# Minibinder variants against sigma-70 region 2

The target was sigma-70 region 2 from Lactobacillaceae, part of a factor that guides bacterial RNA polymerase to promoters. Its site was a mostly helical, hydrophobic surface bordered by acidic side chains.

Target sequence: MKLNGYEAQLKPILDELCLYLVRQGAKKGVAEDIVQDVFVKVLEMDLFLPPNKIKPYMYRMAKNRYIDYYRRRQKLQSILTTYLIPQSPTAHPGIIDRLDPDISRAMARLSSKERELLKLKYLDEWSINEIAVRQHKRPSSIKMQLYRARKKLRKVMAENDE

Starting binder, 92 residues: SPLHLGALSLAGFLAFLLWLSRRAYASAKEDGNERDAANVDRAIKLLERAAKYGPTGAEARRTIIEVLEVKANVKNPVYRRFGRRFARRMRQ

The nonpolar part of the site included target M1, L3, Y6, L10, L14, F39, V40, L43 and F48, and the acidic border included target E7, D15, E32, D33 and E44. The binder met them mainly through helices 1 and 4. Below, residues belong to the binder unless marked as the target's.

All structures and changes in binding were computed, and none was measured. Each variant was built on and compared with the parent, the best design up to that point.

## 1. A7I+F16A

A7I+F16A gave a poorer predicted binder and was dropped. In the parent's helix 1, A7 grazed target M1, while F16 lay against target Q36 and F39. The variant could not be placed reliably. Removing the ring may have left a hollow, though neither mutation was tested alone.

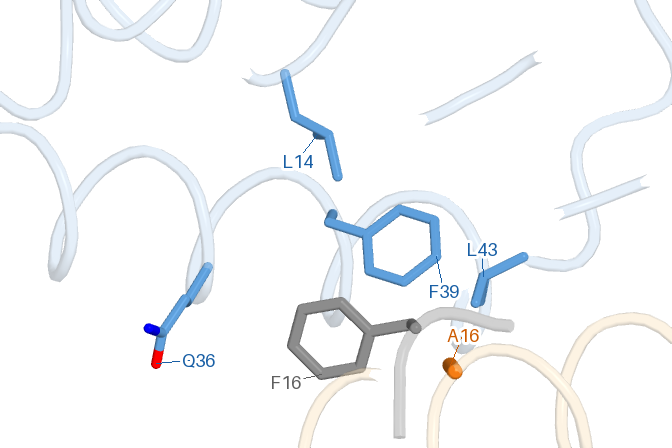
F16A near target L14, Q36, F39 and L43, with the old side chain gray, the new one orange and target residues blue. These views use one predicted model apiece and draw its polar contacts as dashes; a bond that most other predictions lack is treated as absent in the text.

## 2. G12M+A15V

Predicted affinity was higher with G12M+A15V, which became the parent. In helix 1, M12 rested on target F39, which glycine had only skimmed. V15 kept alanine's contact with target E7 and added target Y6 and L10, while L18 eased away from target E7. Either larger side chain, or both, probably filled spare room over the hydrophobic surface.

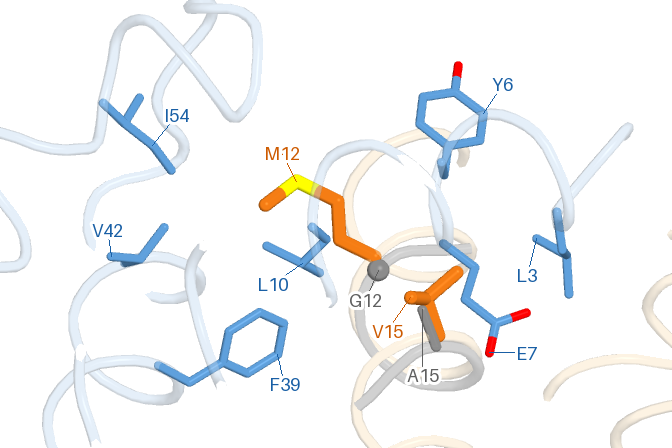
G12M and A15V among target Y6, E7, L10 and F39.

## 3. L18F+W19I

L18F+W19I brought a large predicted loss, and the parent stayed. L18 had been marginal to the interface, but its helix 1 neighbor W19 had nestled against target L14, C18 and V35 and hydrogen-bonded to target D15. No dependable pose emerged. Isoleucine lacks both the broad ring and its NH donor, making W19I the likelier cause.

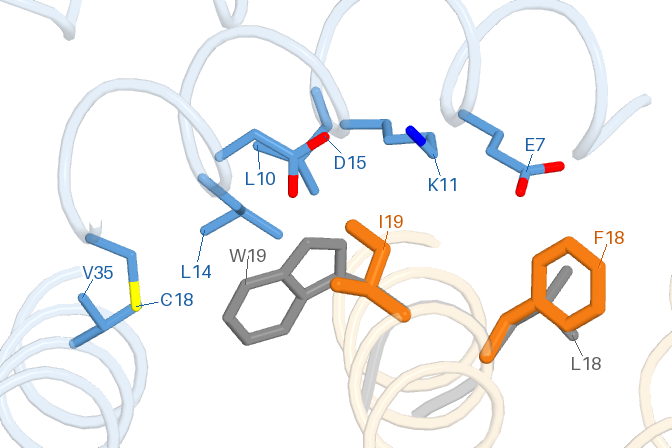
L18F and W19I laid onto the parent's pose, near target E7, L14, D15, C18 and V35.

## 4. F82E

F82E left predicted affinity about unchanged and was not kept. On helix 4, F82 had leaned on target Q36 and shared a backbone hydrogen bond with it. Glutamate hardly reached that residue, and S9 lost its hydrogen bond to target D46. The contacts did not explain why this cost so little.

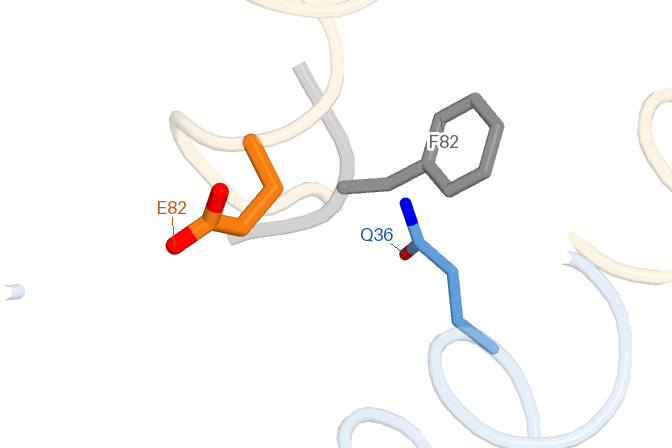
F82E beside target Q36, with the parent laid onto the variant's pose.

## 5. G57V

G57V produced a large predicted gain and was carried forward. The helix 3 glycine had made no lasting target contact, and valine only brushed target M1. Elsewhere, P55 gained a backbone-to-backbone hydrogen bond with target M1, V78 met target G29, and Y79 hydrogen-bonded to target E32, although R81 lost its packing against target D33. Replacing a flexible glycine may have steadied the fold and seated these other residues.

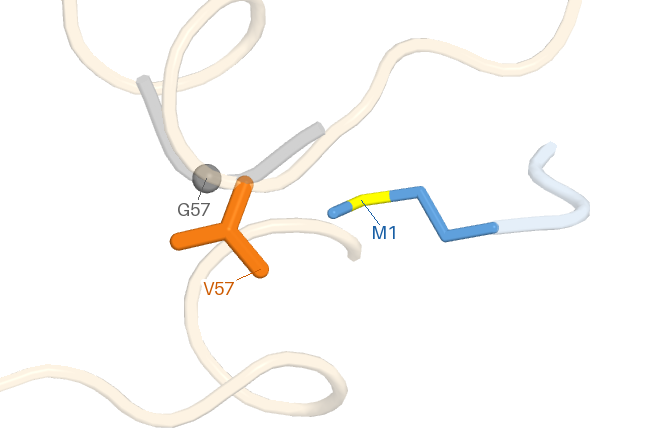
G57V beside target M1.

## 6. A11F+M12Y

A11F+M12Y was a far poorer predicted binder and was set aside. F11 added target L3 to alanine's contact with target Y6. Where M12 had lightly touched target L10, F39, L43 and I54, tyrosine pressed on target Y6, L10 and P51 and hydrogen-bonded to target Q9. However, P55 let go of target M1, and V78 left target G29. The added bulk on helix 1 may have unseated other parts of the binder.

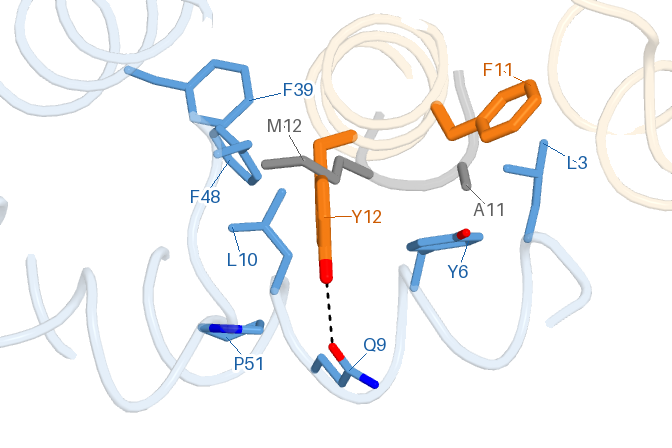
A11F and M12Y among target L3, Y6, Q9, L10 and P51.

## 7. W19F+V78Y

Predicted affinity was much lower for W19F+V78Y, so the parent remained. W19 had contacted target K11, L14, C18 and V35, and V78 had sat against target G29. The variant's placement was uncertain. Phenylalanine cannot supply tryptophan's hydrogen bond to target D15, and tyrosine may have been too large at position 78.

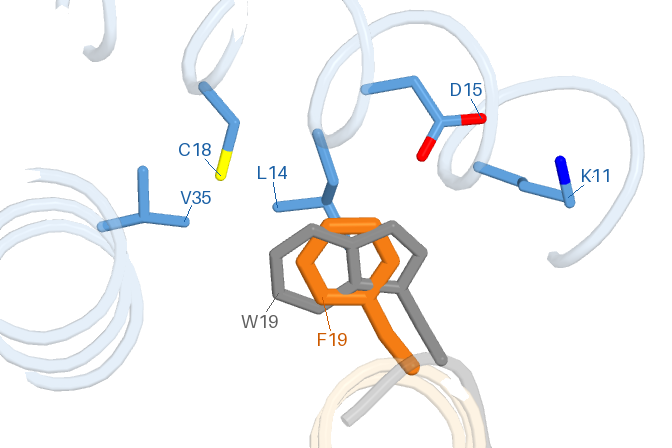
W19F laid onto the parent's pose, near target K11, L14, D15, C18 and V35.

## 8. M12I+A50I

M12I+A50I led to a large predicted loss and was discarded. I12 sat more closely against target F39 and L43 than methionine had, while I50 on helix 2 lost alanine's faint contact with target L3. Some contacts formed elsewhere, but L8 left target F48, V78 left target G29, and P55 lost its hydrogen bond to target M1. Either branched side chain could have disturbed the fit.

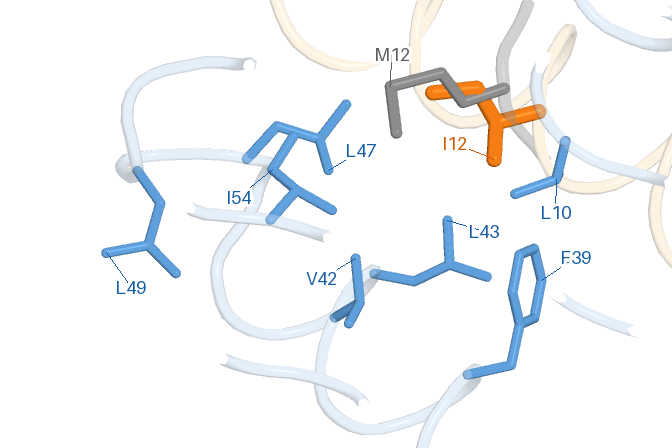
M12I among target L10, F39, V42, L43 and I54.

## 9. L5P+F16T

L5P+F16T made a much poorer predicted binder and was not retained. Loop residue 5 went from skimming target L43 to resting on target F48. T16 met target L43 in place of the ring's partners, target L14, Q36 and F39. The binder shifted, bringing W19 and R23 to target Q36 but breaking the hydrogen bonds from W19 to target D15 and P55 to target M1. As in variant 1, the F16 ring may have been needed to hold the pose.

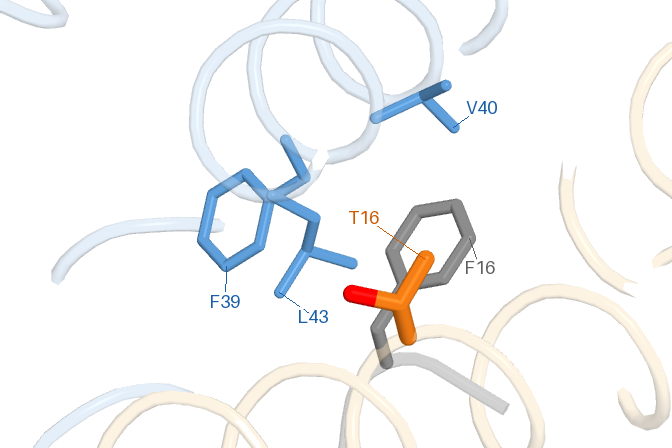
F16T near target F39, V40 and L43, with the parent laid onto the variant's pose.

## 10. F13M+R22A

With F13M+R22A, predicted affinity was far lower, and the parent stood. On helix 1, F13 had covered target L43, and R22 had formed a salt bridge with target E7. No trustworthy pose was obtained, so the lost ring, the lost charge or both could have been responsible.

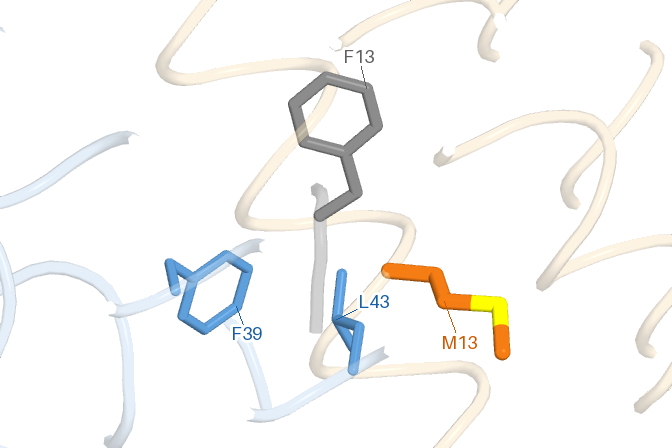
F13M beside target F39 and L43.

## 11. A7M+L18F

A large predicted loss followed A7M+L18F, which was dropped. M7 reached target M1 more fully than alanine had, while residue 18 traded a glancing contact with target E7 for one with target L3. Helix 4 gained some contacts, but V78 left target G29 and Y79 lost its hydrogen bond to target E32. Both variants containing L18F fared badly, though neither isolated it.

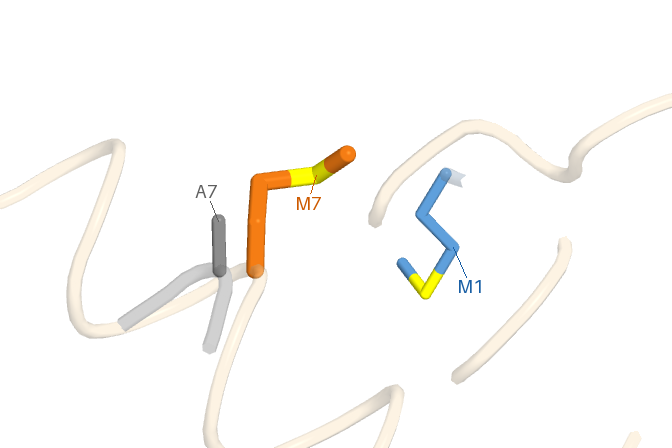
A7M beside target M1.

## 12. V78F

V78F alone was a far poorer predicted binder and was rejected. Valine had fitted against target G29, whereas the ring lay on target E32 and D33, and F82 lost contact with target V40. A glycine lets a neighboring helix approach closely, and there was probably too little room for an aromatic ring, consistent with variant 7.

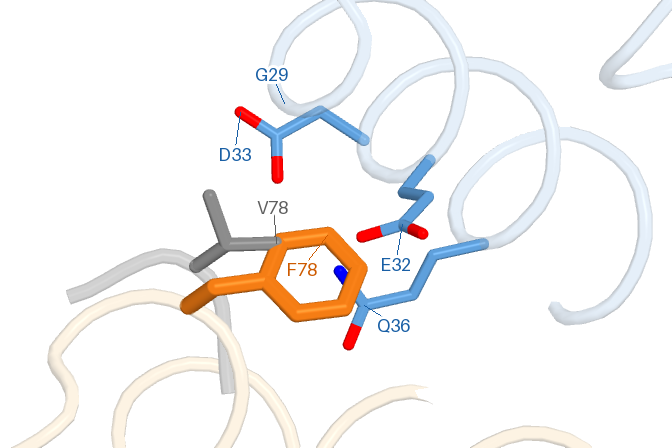
V78F near target G29, E32, D33 and Q36.

## 13. L8S+V15T

Predicted affinity was lower with L8S+V15T, leaving the parent in place. On helix 1, S8 kept target Y6 but lost leucine's contact with target F48. T15 kept target E7 and L10 but lost target Y6. Both mutations put hydroxyl groups in place of hydrocarbon, plausibly leaving these target rings less well covered.

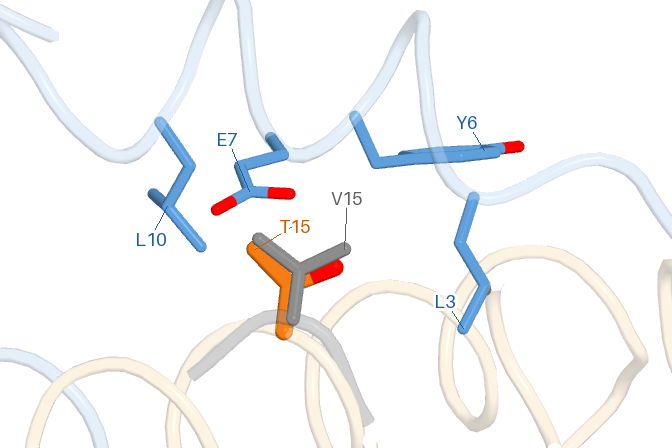
V15T near target L3, Y6, E7 and L10, with the parent laid onto the variant's pose.

## 14. L10I

L10I gave a predicted loss and was not kept. This helix 1 isoleucine engaged target M1 more closely than leucine had, but L8 came away from target F48. Branching next to the backbone may have nudged the start of the helix.

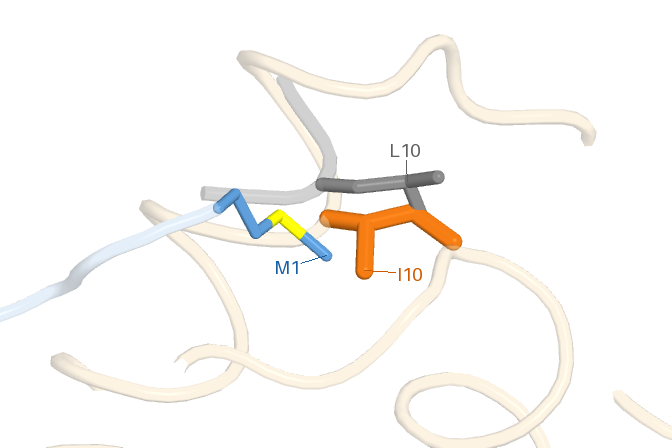
L10I beside target M1.

## 15. L8T+F86M

L8T+F86M was a better predicted binder and became the parent. T8 preserved leucine's contacts with target Y6 and F48, and M86 on helix 4 lay against target V40 as phenylalanine had. F13 gained target F39, and V78 gained a backbone hydrogen bond to target Q36. The smaller side chains may have let the helices settle, but their separate contributions were unresolved.

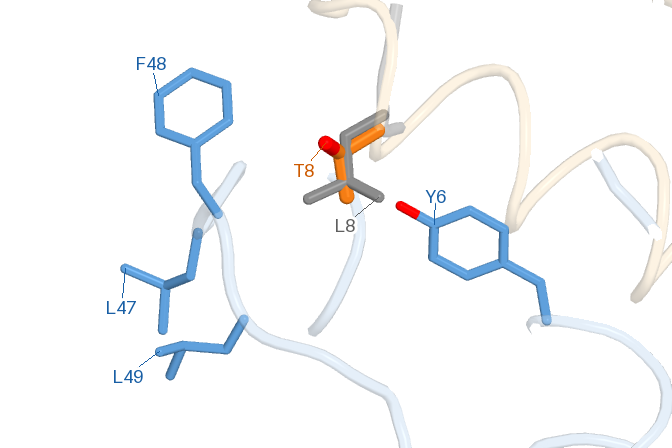
L8T among target Y6, L47, F48 and L49.

## 16. V15I+Y79F

V15I+Y79F was roughly level in predicted affinity, so the parent was retained. Like valine, I15 touched target Y6, E7 and L10. F79 stayed against target E32 without tyrosine's hydrogen bond. A new salt bridge from E30 to target K28, and V78 contacts with target E32 and D33, may have compensated.

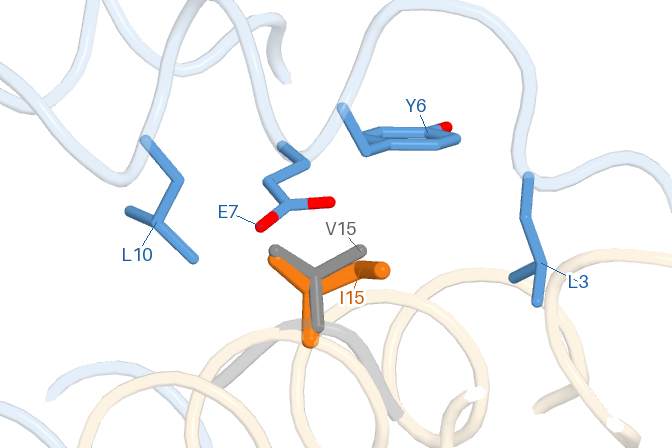
V15I near target L3, Y6, E7 and L10.

## 17. R23M

R23M lowered predicted affinity and was dropped. The helix 1 methionine still lay against target E32 but could not form arginine's salt bridge. T8 also lost target F48, while new contacts appeared with target D33, K143 and Y147. The positive charge probably mattered at this acidic edge.

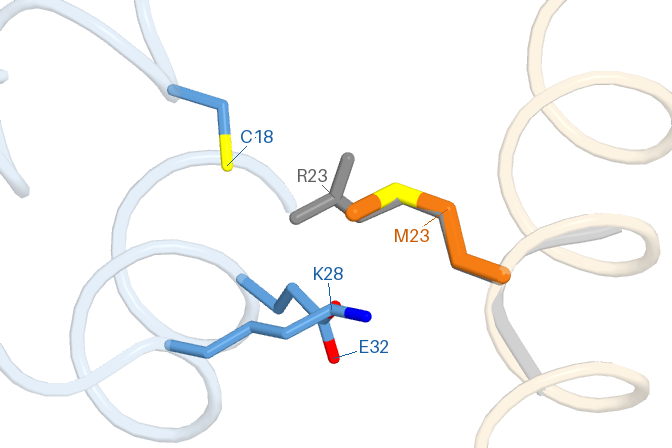
R23M near target C18, K28 and E32, with the parent laid onto the variant's pose.

## The resulting design

Variant 15 was the best overall, a far better predicted binder than the start, with a confidently modelled interface. It carried L8T+G12M+A15V+G57V+F86M.

Final sequence: SPLHLGATSLAMFLVFLLWLSRRAYASAKEDGNERDAANVDRAIKLLERAAKYGPTVAEARRTIIEVLEVKANVKNPVYRRFGRRMARRMRQ

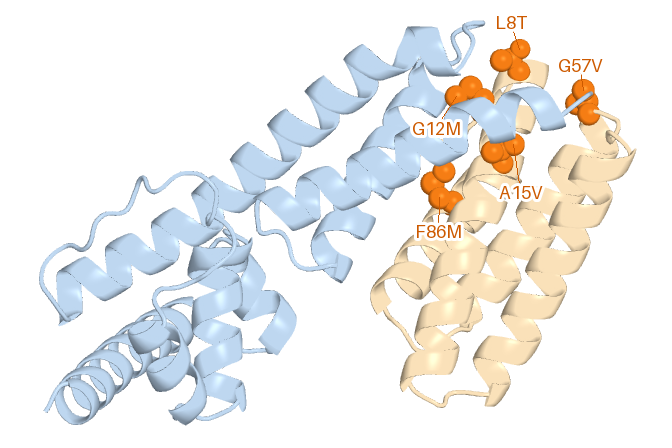
The final complex, with the target pale blue, the binder pale orange and side chains that differ from the start as orange spheres.

## What this target wanted from a binder

The predictions favored a largely hydrophobic face on helix 1: flexible methionine at 12, valine or isoleucine at 15, phenylalanines at 13 and 16 around target F39, and tryptophan at 19 bonded to target D15. Arginines at 22 and 23 matched target E7 and E32. Most of these preferences were inferred from paired mutations.

They also favored valine over glycine at 57, compact valine at 78 opposite target G29, and threonine at 8 together with methionine at 86. Position 82 tolerated glutamate.

The predictions argued against shrinking F16 or W19, neutralizing R23, placing a ring at 78, or adding rings at 11 and 12 together. Extra local contact often came with lower predicted affinity when the binder lost its existing hold on target M1, G29 or F48.